Engineer: The target is a DUF4440 domain-containing protein from Spirosomataceae: MFSFNSKAQNADDLKQIIIKKYKRVRTTLKNGDPNYVLEMLANDAILFLPNGTEVVGKAALKPFYEKVALTGIDIESTPTAVELLSETTAFEVGIFTSTTKTSKKNSAKYINIWKKIDGDWKLYKAIDQAKL

The starting nanobody, numbered sequentially: QVQLVESGGGLVQPGGSLRLSCAASGITSFILFMGWYRQAPGKQRELVARSDDDGDTNYADSVKGRFTISRDNDKSTVYLQMNSLKPEDTAVYYCNIEFLTGGMGALFESWGQGTQVTVSS

Predicted starting complex, target first:
């Protein structure tokens, strides 16, 4: 069924898509499988690290996701707001939570930029904020 | 930005002791692992000791019983107590942290500049 959506409803629809992606990332990484998080990345994605460096491209990012998958740490990202910047570009803020095997938790805020590429939303740029 | 500051290196006689420390600053993410690596001239960098946030430790066989790693999580600081030092312990010792990025769920690392430990008579 087709319906007319407002800009606010389209952002809410995208937020639900991102939540589903993050749920699958959480499950696959905890099970030692980095492949879905790598599929979620744009090929030219950039991660801006706290030390001021940039990691450019899915190939360069791959070892880092492989490494986290080996730890079995439980990682959950929770979007708090999503804003459409265009039909193909979105801004997201949220809270990243990690939980160790002994149930120790840590949280930080993040900012992500998403791009719609070939009909699918991909993570394009990411930056961490200060620890909560 | 994340910065690592090592201290405690120096020249010591065989059988002596040194205590290394490394303080991490600019932390915006969760530090999962802290550790020490070393590199002697002409050799590959090798793990010496590593500690996770839960307190589990891992040591190179060559240092077990002589070296002890510990963490002060409140100060984001890792220590290496080195006892019964031998000439083969001579190396540059590097502090390393492994930290999680938010939003992405990736595990990255940062390295200190290194501190020289020299064991000779």
């Amino acid at each position: 069924m087709f319906s007319f959506n407002s800009k606010a409803q389209n952002a809410d629809d995208l937020k639900q898509i991102i939540i589903k992606k993050y749920k699958r990332v959480r499950t696959t990484l905890k099970n030692g499988d980095p492949n879905y998080v790598l599929e979620m990345l744009a090929n030219d994605a950039i991660l801006f690290l706290p030390n001021g460096t940039e990691v450019v491209g899915k190939a360069a990012l791959k070892p880092f996701y492989e490494k986290v998958a080996l730890t079995g740490i439980d990682i959950e990202s929770t979007p708090t707001a999503v804003e459409l910047l265009s039909e193909t570009t979105a801004f997201e803020v949220g809270i990243f939570t990690s939980t160790t095997k002994t149930s120790k938790k840590n949280s930080a805020k993040y900012i992500n930029i998403w791009k719609k590429i070939d009909g699918d939303w991909k993570l394009y740029k990411a930056i961490d904020q200060a620890k909560l | 930005q994340v910065q690592l500051v090592e201290s405690g290196g120096g020249l010591v006689q065989p059988g002596g002791s040194l205590r290394l420390s490394c303080a991490a600053s600019g932390i915006t993410s969760f530090i999962l692992f802290m550790g020490w690596y070393r590199q002697a001239p002409g050799k590959q960098r090798e793990l010496v000791a590593r500690s996770d946030d839960d307190g589990d430790t891992n040591y190179a066989d060559s240092v077990k019983g002589r070296f002890t790693i510990s963490r002060d999580n409140d100060k984001s600081t890792v220590y290496l107590q080195m006892n019964s030092l031998k000439p083969e312990d001579t190396a540059v010792y590097y502090c390393n942290i492994e930290f999680l990025t938010g939003g992405m769920g990736a595990l990255f690392e940062s390295w200190g500049q290194g501190t020289q430990v020299t064991v000779s008579s």

Analyst: Structures and binding effects here are computed estimates, untested by experiment.

Engineer: Give me a call on F30R+G103S+F108V: keep, cut, or indifferent?

Analyst: Keep; predicted binding improves, making this the running best. In CDR1, Phe30 rested on target Asn106, whereas Arg30 hydrogen-bonds to target Ser98 and Lys104. In CDR3, Ser103 adds hydrogen bonds to target Tyr22 and Asn112 where glycine only grazed the surface. The smaller Val108 gives up target Leu47 and Val55. The new polar bonds may outweigh that loss.

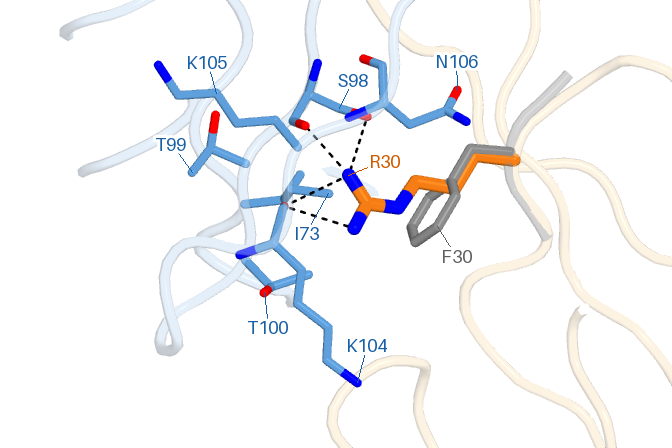
F30R near target Ser98, Lys104 and Asn106, with the old side chain gray, the new orange and the target blue. Here and below, any dashes link polar atoms that lie close in one sampled model; the text goes by what most predictions agree on, which may be fewer bonds.

Engineer: Would S29G+D53A be preferred over the running best?

Analyst: Yes, it is predicted to bind better and carries forward. Ser29's hydrogen bond to target Asp128 gives way to a Gly29 backbone bond to target Asn106. In CDR2, Ala53 retains aspartate's backbone bond to target Lys104, so the acid seems dispensable.

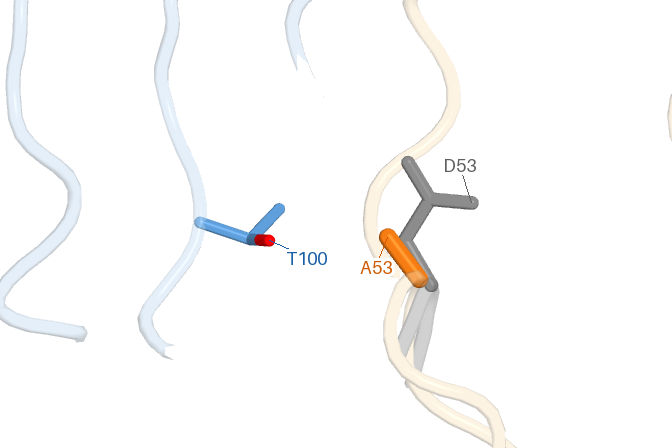
D53A near target Thr100.

Engineer: Is D54H+T101L+G105Y expected to keep, gain or lose binding?

Analyst: Likely to lose heavily, with no reliable binding mode. Asp54 hydrogen-bonded to target Thr100 and Thr102, and Thr101 to target Asp128. Leucine lacks the hydroxyl for that bond, and tyrosine may crowd Gly105's space.

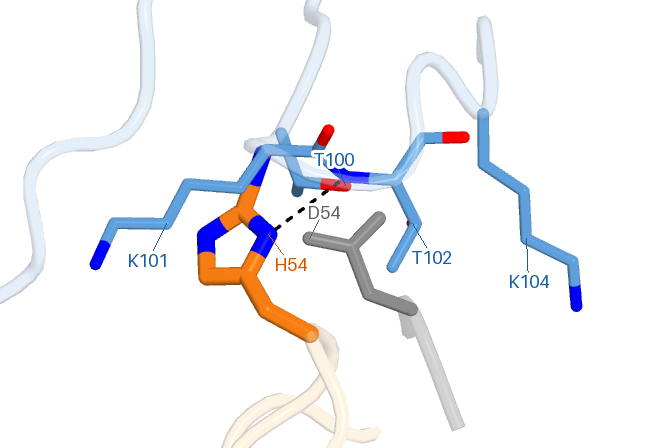
D54H near target Thr100, Lys101 and Thr102.

Engineer: Up, down, or flat: binding after F99L+M104E+G105M?

Analyst: Far down in the prediction, with placement uncertain. Phe99 lay against target Pro50, and Met104 occupied a hydrophobic pocket including target Tyr22, Val25, Val37 and Leu123. Burying glutamate there is plausibly costly.

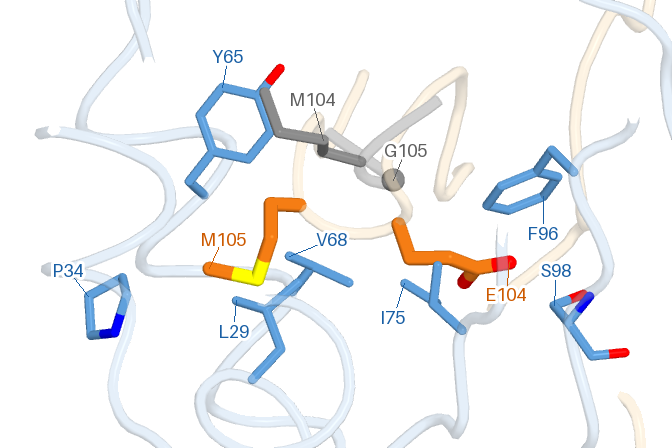
M104E and G105M overlaid on the earlier pose, near target Leu29, Tyr65 and Phe96.

Engineer: Is it correct to say R30N+T101S+E109D outperforms the running best?

Analyst: No, it is predicted to underperform badly. In the running best, Arg30 now forms a salt bridge with target Asp128; neutral Asn30 bonds to target Ser98 instead. Ser101 loses threonine's bond to that aspartate, and the shorter Asp109 loses glutamate's salt bridge with target Lys67.

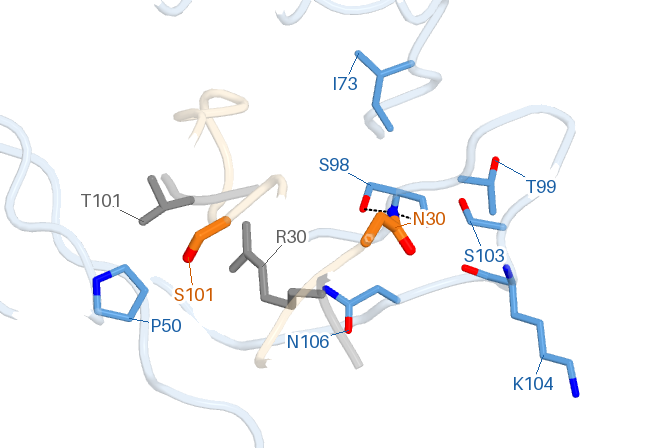
R30N and T101S near target Pro50 and Ser98.

Engineer: Briefly: R30N+T101S alone, and binding?

Analyst: Greatly impairs predicted binding, leaving no dependable placement. The previous loss therefore doesn't require E109D. Both replaced residues engaged target Asp128, but this step cannot separate their effects.

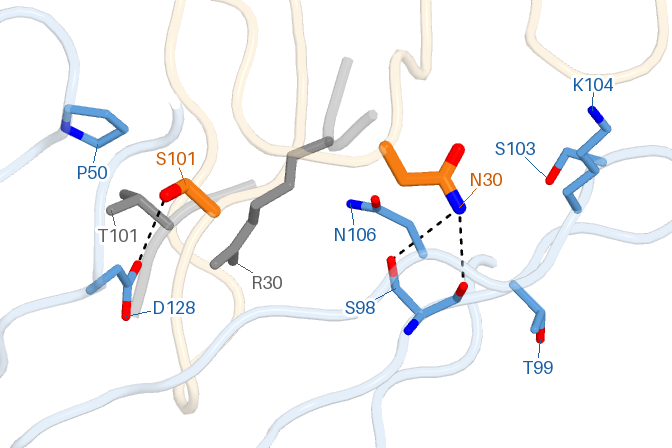
R30N and T101S near target Pro50, Ser98 and Asp128.

Engineer: Keep or cut L32F+L100F?

Analyst: Cut; modeled binding worsens sharply. Leu32 touched target Ile73, and Leu100 target Val68 and Phe96. Both rings reach additional residues, so the contacts don't explain the loss, though the two may compete for room around target Ile73.

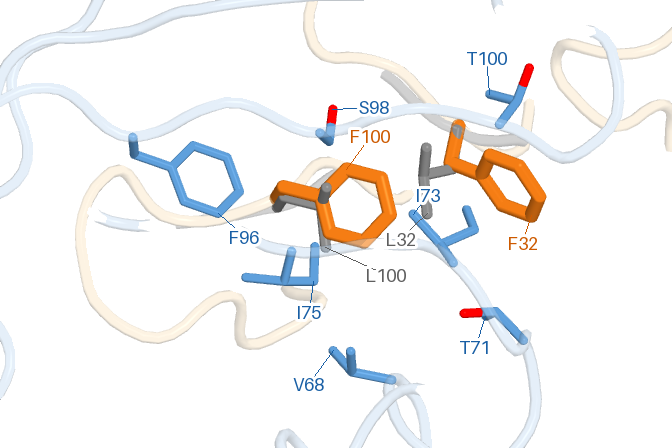
L100F and L32F near target Val68, Ile73 and Phe96.

Engineer: Would I27L+G102M+L107R be preferred?

Analyst: No, the running best is predicted to bind far better, and the variant cannot be placed reliably. Ile27 met target Pro50, Gly102's backbone bonded to target Asp128, and Leu107 lay along target Lys67 and Val68. Arginine beside that lysine may be repelled.

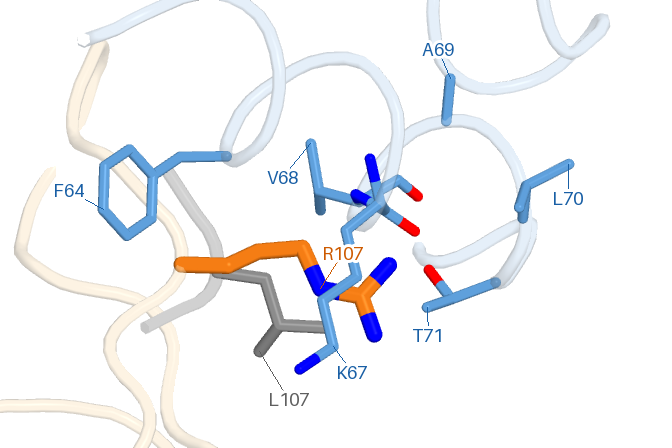
L107R overlaid on the earlier pose, near target Phe64, Lys67 and Val68.

Engineer: Should G102L+S103T+V108I keep, gain or lose binding?

Analyst: Likely to lose. Leu102 preserves the backbone bond to target Asp128, but Thr103 drops serine's bonds to target Tyr22 and Ser77, and Ile108 loses valine's contact with target Leu49. Extra bulk may unseat the loop.

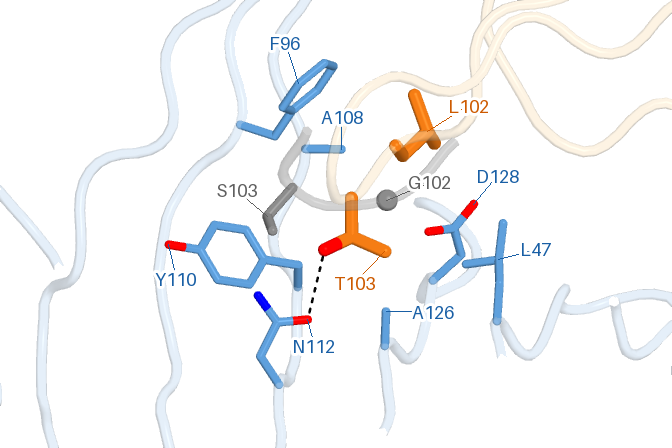
S103T and G102L near target Tyr110, Asn112 and Asp128.

Engineer: Up, down, or flat after G26A+L32F+F99M?

Analyst: Down, as computed. Binder position 26 makes no lasting contact either way. Phe32 loses leucine's contact with target Ile73, and Met99 loses phenylalanine's with target Pro50, whose ring probably suits an aromatic partner.

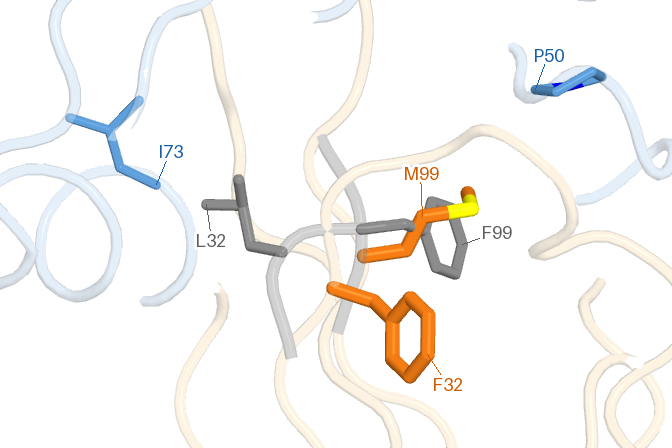
F99M and L32F near target Pro50 and Ile73.

Engineer: Does R30N+D54M outperform the running best?

Analyst: No, it falls far short in the prediction, and the binder shifts. Asn30 trades the salt bridge for hydrogen bonds around target Ser98. Met54 touches target Thr71 but abandons aspartate's bonds to the target's Thr100–Thr102 segment, a likely anchor.

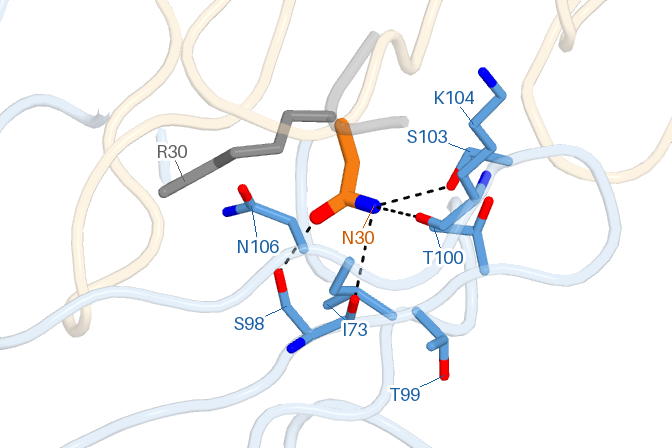
R30N near target Ser98 and Lys104, with the old binder overlaid on the new pose.

Engineer: Briefly: R30K+S103A+L107V?

Analyst: Strongly impairs predicted binding. Lys30 keeps the charge but not the bridge to target Asp128, while Val107 preserves leucine's contacts. Ala103 lacks the hydroxyl that bonded to target Tyr22 and Asn112, a plausible cost.

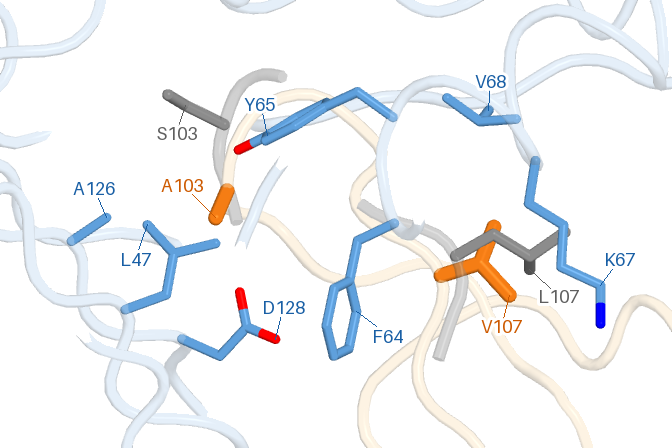
S103A and L107V near target Phe64, Val68 and Asp128.

Engineer: Your call on F33L+A106Y?

Analyst: Cut; predicted binding is much worse. Leu33 loses phenylalanine's contact with target Thr71. Ala106 sat against target Tyr65, whereas Tyr106 reaches target Leu47, Leu49 and Phe64. The binder moves, perhaps to accommodate the ring.

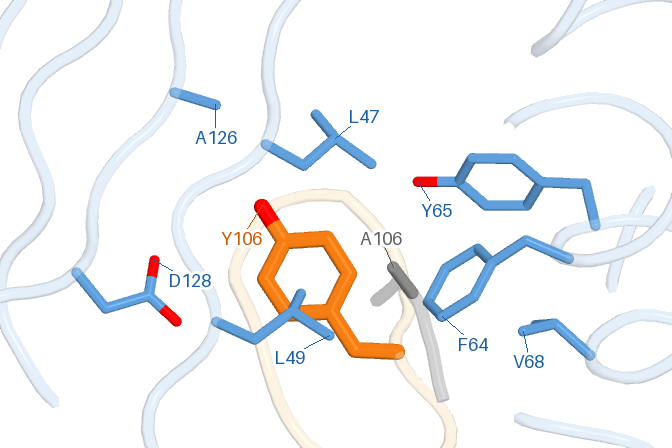
A106Y near target Leu47, Leu49, Phe64 and Tyr65.

Engineer: Would L100I+S103D+A106G be preferred?

Analyst: No, the running best is predicted to be far stronger, and the variant finds no convincing fit. Ile100 alters the shape facing target Val68 and Phe96, Gly106 removes the methyl beside target Tyr65, and Asp103 may bring unwelcome charge near target Asp128.

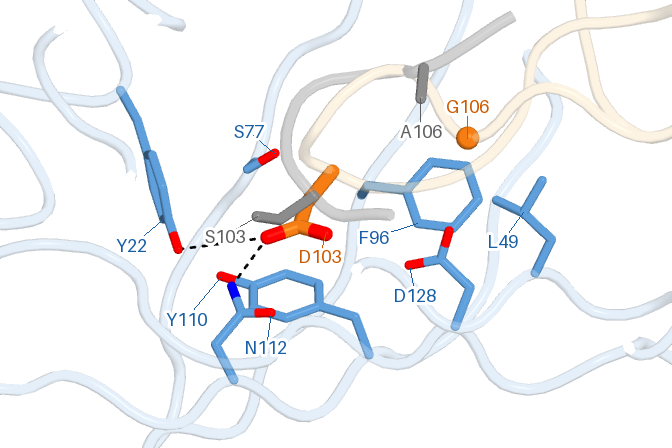
S103D and A106G near target Tyr22, Asn112 and Asp128.

Engineer: Keep, gain or lose with I27M+M104H?

Analyst: Likely to lose a great deal. Met27 still touches target Pro50. His104 bonds to target Asn112 but loses target Val25, Val37 and Leu123, while binder Ser103 lets go of target Tyr22. A polar ring seems ill suited to this pocket.

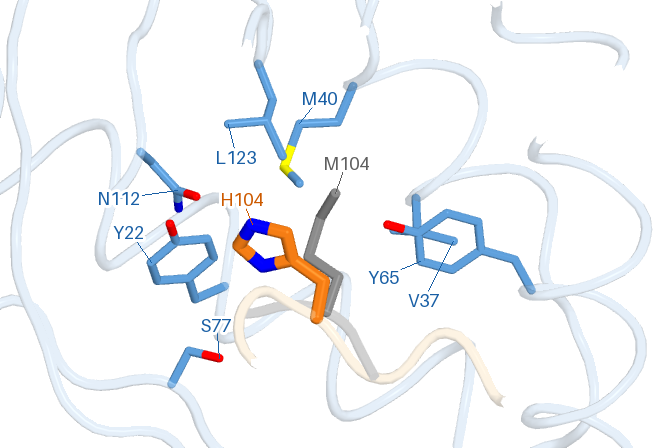
M104H near target Tyr22, Val37, Asn112 and Leu123.

Engineer: Up, down, or flat after R30M+T101S+M104L?

Analyst: Up in the prediction, giving a new running best. Met30 gives up the salt bridge to lie along target Ser98, Thr100, Lys105 and Asn106. Ser101 keeps the bond to target Asp128, and binder Thr28 gains one. Leu104 stays in the pocket, exchanging target Met40 for Tyr65. No change earns sole credit, but T101S is evidently tolerable in this company, and the salt bridge is replaceable.

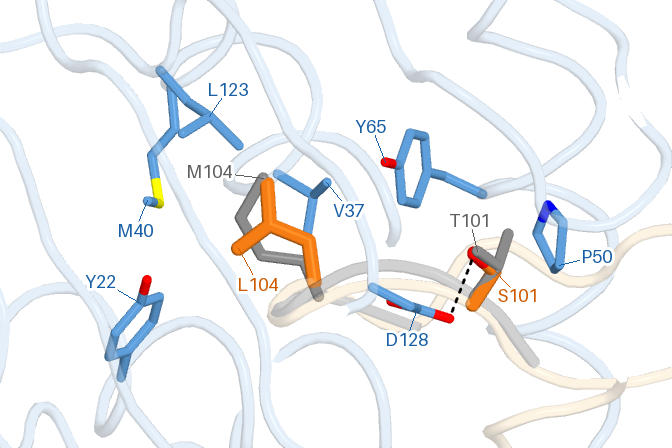
M104L and T101S near target Tyr22, Tyr65 and Asp128.

Engineer: Does L104I+S110R outperform the running best?

Analyst: No, it is predicted to do far worse. Ile104 swaps target Val25 for Met40, and Arg110 bonds to target Asn51, which serine only brushed. Binder Val2 and Thr28 lose their bonds to target Pro50 and Asp128, which may matter more.

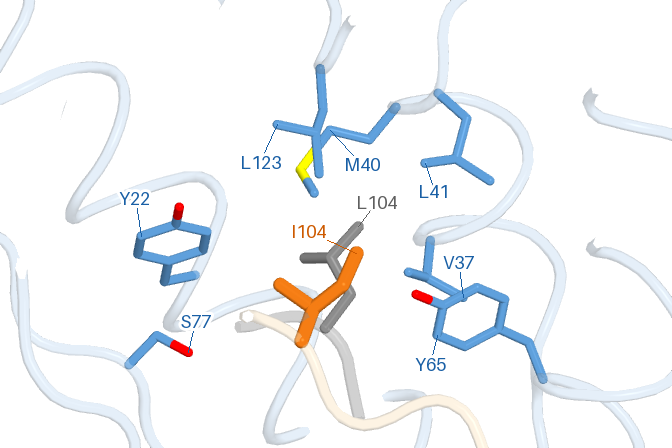
L104I near target Tyr22, Val37 and Met40.

Engineer: Briefly: F33H+L100K+A106K?

Analyst: Severely impairs predicted binding, with no trustworthy placement. Phe33 was only skimming target Thr71, but Leu100 touched target Ile75, and Ala106 target Phe64 and Tyr65. Lysines probably sit poorly on those hydrophobic surfaces.

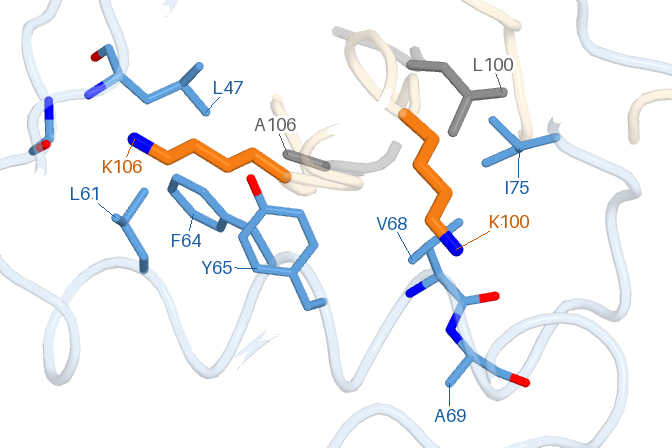
L100K and A106K overlaid on the earlier pose, near target Phe64, Tyr65 and Ile75.

Engineer: Which design is best overall, and what does this target want?

Analyst: The best carries S29G+F30M+D53A+T101S+G103S+M104L+F108V and is confidently modeled, with far better predicted binding than the start: QVQLVESGGGLVQPGGSLRLSCAASGITGMILFMGWYRQAPGKQRELVARSDADGDTNYADSVKGRFTISRDNDKSTVYLQMNSLKPEDTAVYYCNIEFLSGSLGALVESWGQGTQVTVSS

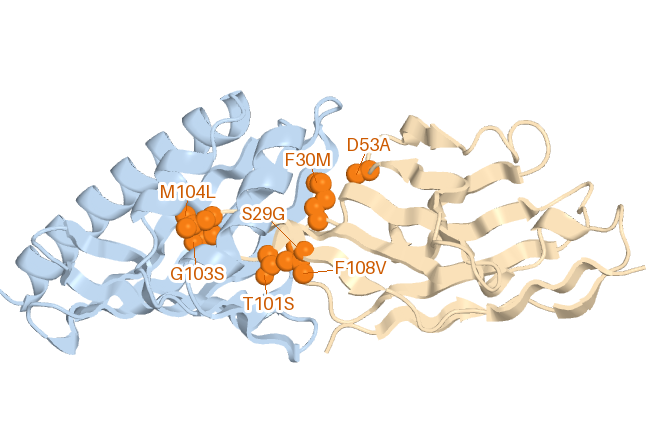
The final complex, with the target pale blue, the binder pale orange and changed side chains as orange spheres.

Analyst: Changes came in groups, so preferences at single positions are inferences. The predictions favor a compact CDR3: leucine or methionine at binder position 104 for the hydrophobic pocket, with Ser103 bonding to target Tyr22 and Asn112. Binder Leu100, Ala106, Leu107 and Val108 cover nearby nonpolar surfaces, while Phe99 meets target Pro50.

They also favor polar anchors: binder Thr28, Ser101 and the Gly102 backbone at target Asp128, Asp54 at target Thr100 and Thr102, and an acid at 98 for target Lys67. At binder position 30, the long side chains of methionine and arginine appear in improved designs, while asparagine and lysine appear only in losses.

The changes to avoid are charge or polar rings on the hydrophobic surfaces, extra bulk at binder positions 32, 100, 102, 103, 105 and 106, and removal of the hydrogen bonds made by Asp54 or Ser103.